# Reading the interface of a minibinder designed against a PilZ domain protein

The target was a PilZ domain-containing protein from Gammaproteobacteria, and the sequence used may represent just one domain of it.

Target sequence: MPREFDEKRDFVRVYVDCPVLYRHPGSREVAEGQAKNLSGRGMMFIAQQELPVDSEVEISISPENELTPSLNAVVKVVRVARYRKGEGYEIGAVIKQVLDEE

The binder was a 72-residue miniprotein that met the target with two helices.

Starting design: HIEEQIEEAIRIDRTMRGIFRDMKRYFRRLYRKRKISKKEAERAIQDVDEAAVIHWIVMPFLNKFLLELKNQ

Backbone model:
Amino acid sequence: MPREFDEKRDFVRVYVDCPVLYRHPGSREVAEGQAKNLSGRGMMFIAQQELPVDSEVEISISPENELTPSLNAVVKVVRVARYRKGEGYEIGAVIKQVLDEE
Amino acid sequence: HIEEQIEEAIRIDRTMRGIFRDMKRYFRRLYRKRKISKKEAERAIQDVDEAAVIHWIVMPFLNKFLLELKNQ
Repeated sequence: MPREFDEKRDFVRVYVDCPVLYRHPGSREVAEGQAKNLSGRGMMFIAQQELPVDSEVEISISPENELTPSLNAVVKVVRVARYRKGEGYEIGAVIKQVLDEE
Repeated sequence: HIEEQIEEAIRIDRTMRGIFRDMKRYFRRLYRKRKISKKEAERAIQDVDEAAVIHWIVMPFLNKFLLELKNQ
């Protein structure tokens, strides 16, 4: 059955302040950043270095309490800007898939 | 006890994550059996992933509340 109304559906972005680990595909290096907002469709996080627009990046967002496991996902970078409130870069990304845990 | 409520919340969270995984597996199976198109499967899986992220966002508020009650 087709999902006719869902193509235009937006989710509210929620402010978060959570550590995120990220890794460029094809790299073994894991870097640490900070997620600042999140919705069902996208996120913004602060990274230490620029990430290429259109690249796919695997991320793991740690919740502030320890009862919930980390959110693991592949995101696609859609915008990069210098972070005005500190060091690093604002990375705007869309969520491509959530990675299931075993 | 508050500890029982925390354990139930953890169990509910694990159950919900399993349901999301199983729903995506179901849609992938429908595609493999040619019951839905590739685009239909991708859209359904994306919808499940969006719900999974929303669930993840909400769970820390419940867990924080329960932990605060336990520490009173």

The site on the target centred on a hydrophobic patch of strand residues: Leu38, Ile61, Leu71 and Ile95. Around it lay a loop running from Ser62 to Ser70, another carrying Gly40 and Arg41, and an acidic tail beyond Val98. Every structure and binding outcome described here came from computation, and none was measured.

At the start, the binder's second helix laid Val53, Trp56 and Ile57 on the patch, while its first helix offered Lys24 and Arg25 to the tail. Each step made replacements in the best design so far, called the baseline, and was judged against it. Because replacements came in pairs, each outcome belonged to the pair.

## Step 1. D47R and V53I

With D47R and V53I, the design was predicted to bind about as tightly as the baseline. Binder Ile53 kept the valine's contacts with target Leu38, Gly40, Leu71 and Ile95 and added Val98, suggesting room for a slightly larger side chain. Binder position 47, previously unengaged, now put a positive charge near target Arg9. A small gain and a small repulsion may have cancelled, or neither mattered. The starting design remained the baseline.

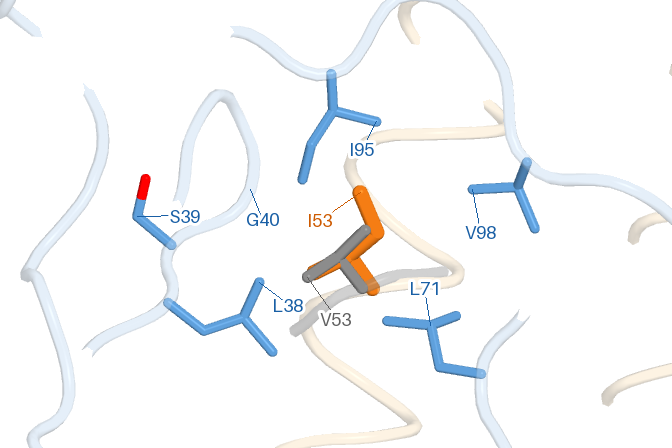
V53I, with the old side chain in gray, the new one in orange, and target residues including Leu38, Leu71, Ile95 and Val98 in blue. Dashes in these pictures mark polar contacts in a single prediction; the text follows the consensus of the predictions, so the two can differ.

## Step 2. D49I and L67M

In silico, D49I with L67M lowered affinity. Binder Asp49 had rested against target Gln97 and Val98 and hydrogen-bonded to the Val98 backbone. Isoleucine, whose side chain cannot form that bond, only grazed the strand. Binder Met67 settled against target Leu67, but binder Arg25 lost its salt bridge to target Glu102. The missing polar links plausibly explained the decline, and the pair was dropped.

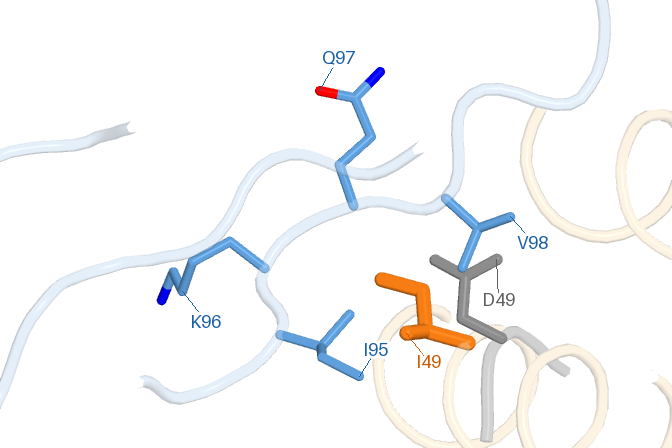
D49I beside target Ile95, Lys96, Gln97 and Val98.

## Step 3. H1N and N63F

Once H1N and N63F were present, the binder's predicted hold tightened greatly. Binder position 1 made no lasting contact in either form. Binder Phe63 lay against target Leu67, as the asparagine had, but gave up a hydrogen bond to target Thr68. An aromatic ring can cover a leucine well, yet the contacts did not explain so large a gain. Both replacements entered the baseline.

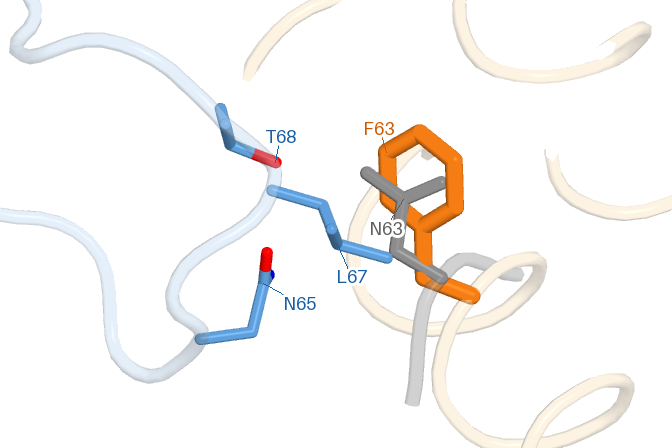
N63F beside target Asn65, Leu67 and Thr68.

## Step 4. R21F and E50W

Relative to the new baseline, R21F and E50W made a much poorer binder in the model. Binder Phe21 still met target Asp100, but without arginine's complementary charge. Binder Trp50 kept the glutamate's contacts with target Phe11 and Gly40 and added Arg41. Contact was thus preserved, and the likelier problem was placing neutral rings beside charged partners. Neither was kept.

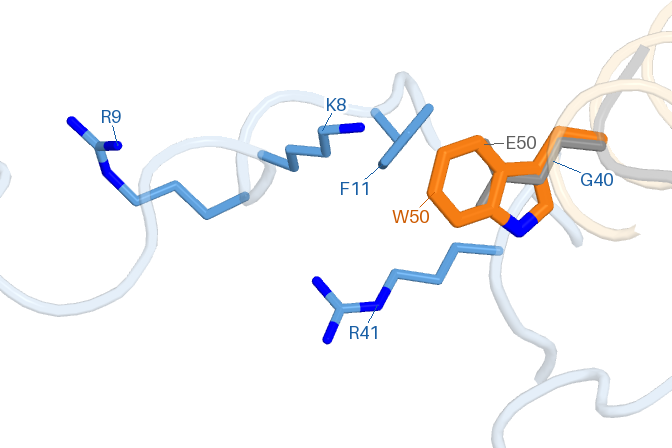
E50W among target Lys8, Arg9, Phe11, Gly40 and Arg41.

## Step 5. K24F and W56Y

For K24F with W56Y, the computed change in binding was a large decrease. The variant could not be placed reliably on the target, so only the old contacts offered clues. Binder Lys24 had bonded to the target's Val98 backbone and paired with Asp100. Binder Trp56 had spanned the hydrophobic patch and hydrogen-bonded to the target's Pro69 backbone. Two anchors were probably disturbed at once, and the baseline stood.

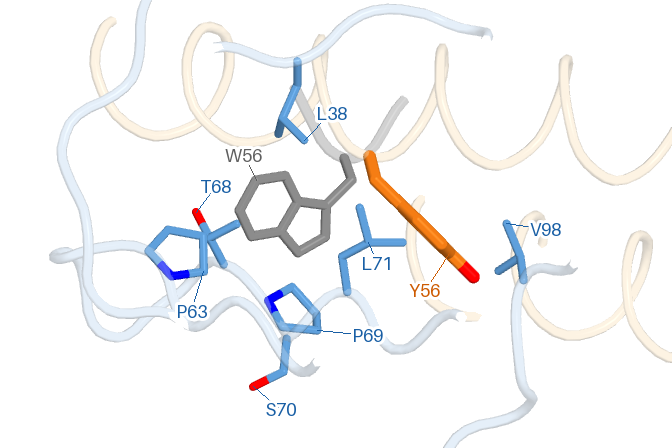
W56Y with target residues including Leu38, Pro63, Thr68, Pro69 and Leu71.

## Step 6. R21K and F63K

Carrying R21K and F63K, the design was predicted to bind far more loosely. Binder Lys21 preserved both the charge and the contact with target Asp100. Binder Lys63 still touched target Leu67 and added hydrogen bonds to its backbone and to Thr68. Those bonds may not have repaid the cost of stripping water from a charged group. The pair was discarded.

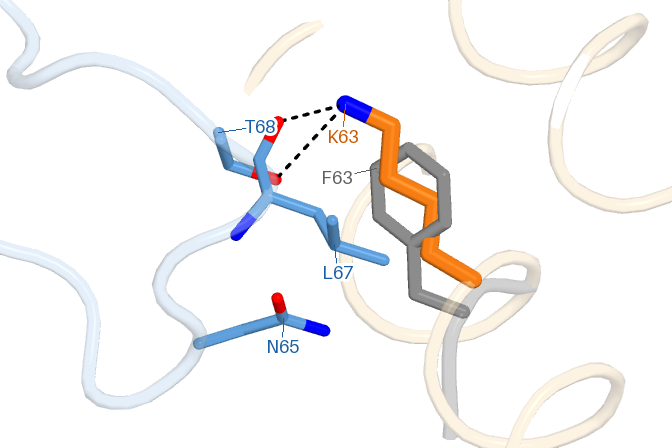
F63K next to target Asn65, Leu67 and Thr68.

## Step 7. P60R and F63L

In the calculation, P60R with F63L raised affinity. Binder Pro60 had only skimmed the target. Arg60 reached target Val16, Cys18 and Pro63, hydrogen-bonded to the Val16 backbone and formed a salt bridge with Glu64, which binder Lys64 now also engaged. Binder Leu63 covered target Thr68 as well as Leu67. Arginine's reach was a plausible source of the gain, and removing a proline may also have steadied the helix. This design became the baseline.

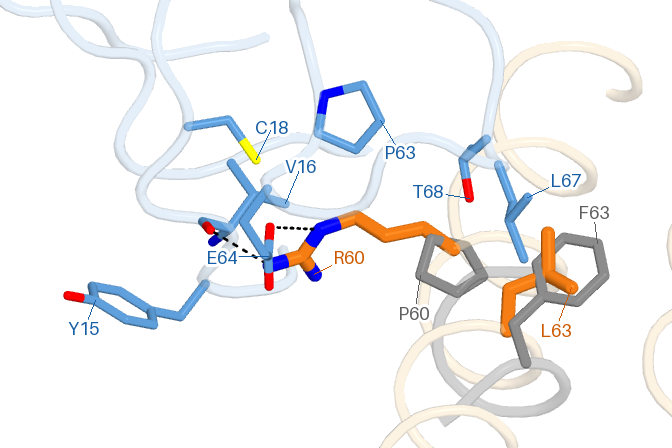
P60R and F63L with target residues including Val16, Cys18, Pro63, Glu64, Leu67 and Thr68.

## Step 8. I57S and L63T

With I57S and L63T in place, the modelled hold loosened sharply. No trustworthy arrangement of the complex emerged. Binder Ile57 had covered target Val14, Leu38 and Ser39, and binder Leu63 had covered target Leu67 and Thr68. Smaller, polar side chains presumably could not bury those surfaces as well. The baseline was retained.

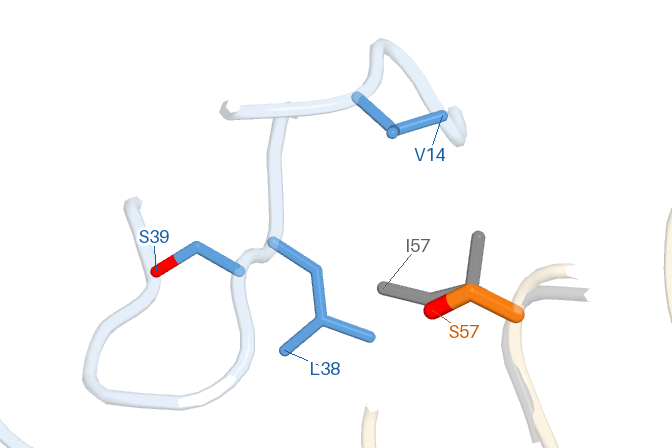
I57S, with the variant laid onto the earlier design's pose, near target Val14, Leu38 and Ser39.

## Step 9. Q46R and I54R

Compared with the baseline, Q46R and I54R gave a binder of roughly equal predicted strength. Binder position 46 lost a faint contact with target Arg41, while position 54 just brushed target Gly40 before and after. Both apparently sat too far toward the rim to matter much. Neither replacement was carried forward.

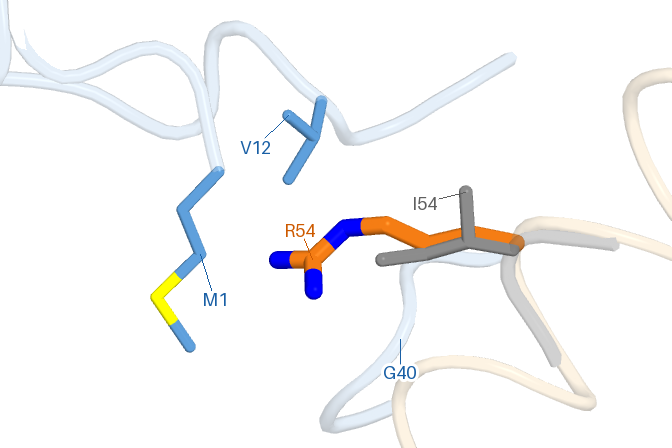
I54R near target Met1, Val12 and Gly40.

## Step 10. R60H and L63R

The computed effect of R60H with L63R was a decrease in binding. Binder His60 still met target Cys18 and Pro63, but lost the bond to the Val16 backbone and the salt bridge with Glu64, as might be expected of a shorter, mostly neutral residue. Binder Arg63 kept target Thr68 but let go of target Leu67, as did binder Ile10 and Leu67. Either set of losses could have been responsible, and the pair was set aside.

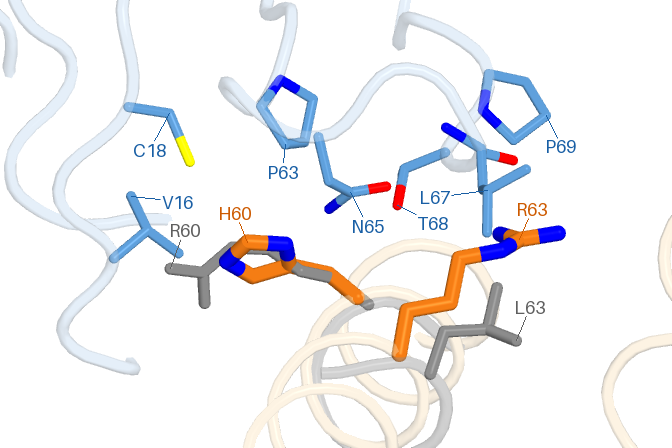
R60H and L63R with target residues including Val16, Cys18, Pro63, Leu67 and Thr68.

## Step 11. R17K and L63E

The variant with R17K and L63E was predicted to bind much more weakly. Binder position 17 stayed at the fringe, near target Pro69. Binder Glu63 kept the leucine's partners, added target Asn65 and made hydrogen bonds to target Leu67 and Thr68. As with lysine in step 6, extra bonds accompanied a worse result, suggesting that this loop accommodated a charge at binder position 63 poorly. The baseline did not change.

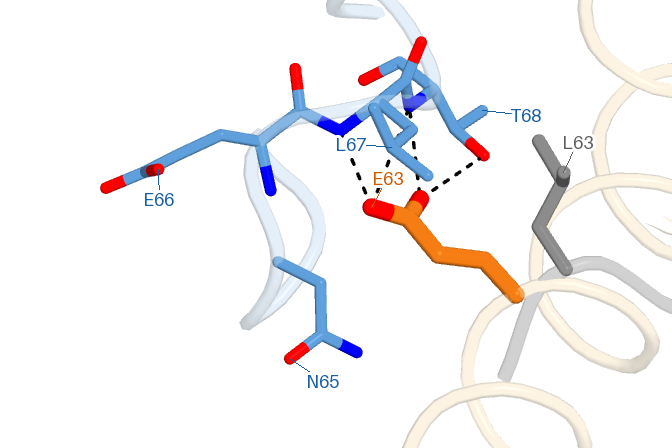
L63E against target Asn65, Glu66, Leu67 and Thr68.

## Step 12. E3D and L63N

In silico, E3D with L63N increased affinity. Binder position 3 had no stable partner either way. Position 63 returned to its original asparagine, touching target Leu67 and hydrogen-bonding to Thr68 without carrying a charge. Binder Ile6 regained target Leu67, and binder Arg60 gained a bond to the target's Pro63 backbone, although the salt bridges to target Glu64 disappeared.

Removing this same asparagine had been part of the gain in step 3, so its value may have depended on neighbours such as binder Arg60, or the accompanying replacements mattered in unseen ways. Both changes joined the baseline.

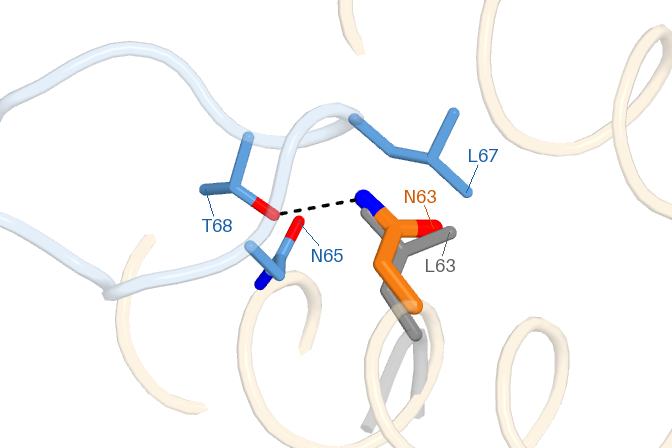
L63N beside target Asn65, Leu67 and Thr68.

## Step 13. A51M and L67K

When A51M and L67K were introduced, the predicted grip loosened. Binder position 51 stayed out of the interface. Binder Leu67 had lain along target Asn65, Glu66 and Leu67, and lysine traded this for a salt bridge with Glu66. Binder Ile10 and Arg17 also lost their contacts with that loop. An exposed ion pair was probably a poor exchange for the packing, and the variant was dropped.

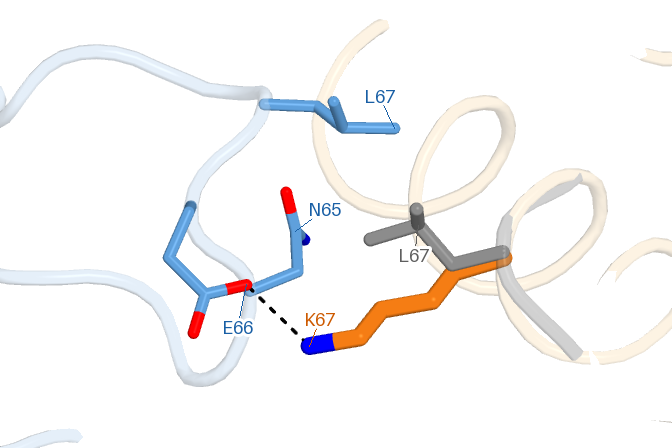
The binder's L67K facing target Asn65, Glu66 and Leu67.

## Step 14. R17K and E50M

Against the baseline, R17K and E50M made a poorer binder in the model. Binder Lys17 only grazed target Pro69, on which the arginine had rested. Binder Met50 touched target Phe11, Gly40 and Arg41, but could not reproduce the salt bridge that Glu50 made with Arg41 in this baseline. Like step 4, this hinted that the negative charge was useful. Neither replacement was adopted.

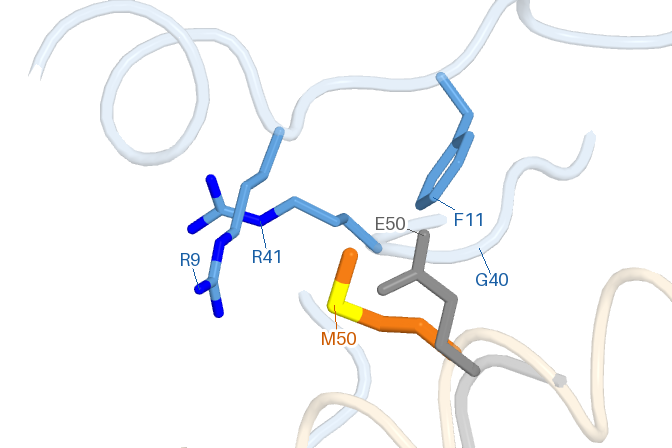
E50M near target Arg9, Phe11, Gly40 and Arg41.

## Step 15. K24Q and L67I

For K24Q with L67I, computed binding decreased. Binder Gln24 lost the lysine's links to target Val98 and Asp100, and a new salt bridge from binder Arg21 to Asp100 apparently did not compensate. Binder Ile67 kept target Asn65 and Leu67 but no longer met Glu66, which may have added to the cost. The baseline stayed.

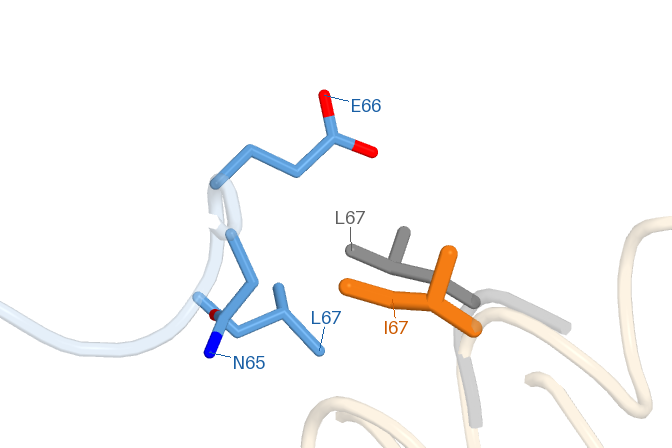
The binder's L67I alongside target Asn65, Glu66 and Leu67.

## Step 16. K24L and W56Y

With K24L and W56Y, the design was expected to bind far more loosely. Binder Leu24 did not engage the target's tail. Binder Tyr56 retained target Leu38, Thr68 and Leu71, but lost Ile61, Pro63 and the bond to the Pro69 backbone. Tyrosine seemed unable to match the breadth of the indole ring or the placement of its NH group. The result echoed step 5, again without separating the two positions, and the pair was rejected.

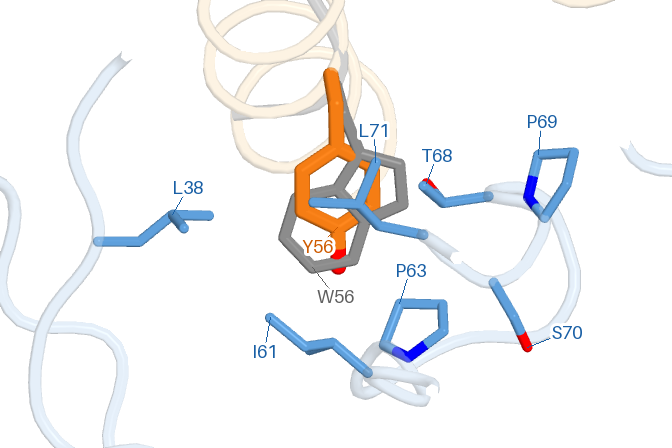
W56Y amid target residues including Leu38, Ile61, Pro63, Pro69 and Leu71.

## Step 17. I6L and R17Y

In the calculation, I6L with R17Y reduced affinity. Binder Leu6 still met target Leu67, and binder Tyr17 still met target Pro69. Elsewhere, gains and losses were mixed, so the contacts gave no clear explanation. The baseline was kept.

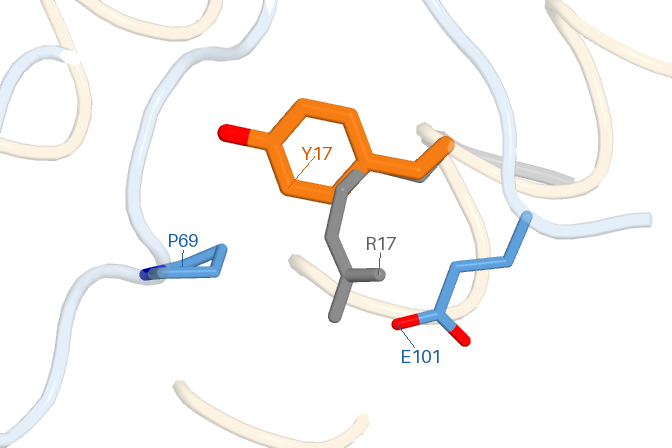
R17Y near target Pro69 and Glu101.

## Step 18. I6M and I57E

Given I6M and I57E, the binder's predicted hold weakened greatly. The model found no dependable way to seat it on the target. Binder Ile6 had touched target Leu67, and methionine at least preserved its nonpolar character. Binder Ile57 had lain on target Val14 and Leu38, an unfavourable place for a carboxylate, making I57E the likelier cause. Neither was retained.

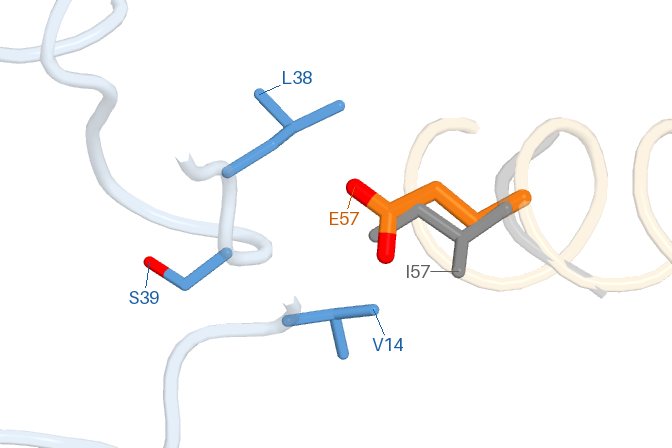
I57E, with the variant superimposed on the earlier design's pose, near target Val14, Leu38 and Ser39.

## The resulting design

The best design was that of step 12, predicted to bind far better than the start. It carried H1N, E3D and P60R, with position 63 back at asparagine.

Final design: NIDEQIEEAIRIDRTMRGIFRDMKRYFRRLYRKRKISKKEAERAIQDVDEAAVIHWIVMRFLNKFLLELKNQ

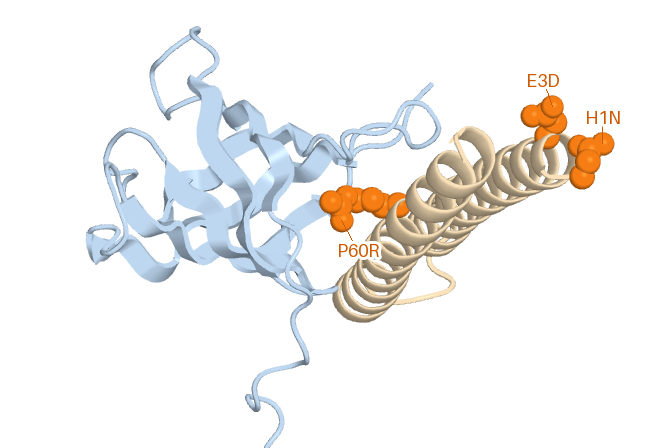
The whole final complex, with the target in pale blue, the binder in pale orange and the side chains that differ from the start as orange spheres.

## What this target wanted from a binder

The predictions favoured a hydrophobic centre on the binder's second helix: valine or isoleucine at 53, tryptophan at 56 and isoleucine at 57, gathered around target Leu38. Around this they favoured well-matched polar groups. Binder Lys24 and Asp49 held the target's Val98 backbone, Lys24 paired with target Asp100, and Glu50 faced target Arg41. Binder Arg60, the only lasting replacement that touched the target, reached the backbone of target Val16 and Pro63.

Along the target loop bearing Leu67, the preferred designs placed nonpolar side chains at binder positions 6, 10 and 67, and an uncharged one at 63. Phenylalanine, leucine and asparagine at 63 each featured in a predicted improvement, whereas every charged residue there accompanied a decline.

The predictions also argued against a polar residue at binder position 57, a smaller ring at 56, and removing the charges at 24, 49, 50 or 60, though each of these lessons was inferred from paired replacements. New hydrogen bonds and salt bridges did not ensure a predicted gain, and the favoured designs made them while keeping the hydrophobic centre intact.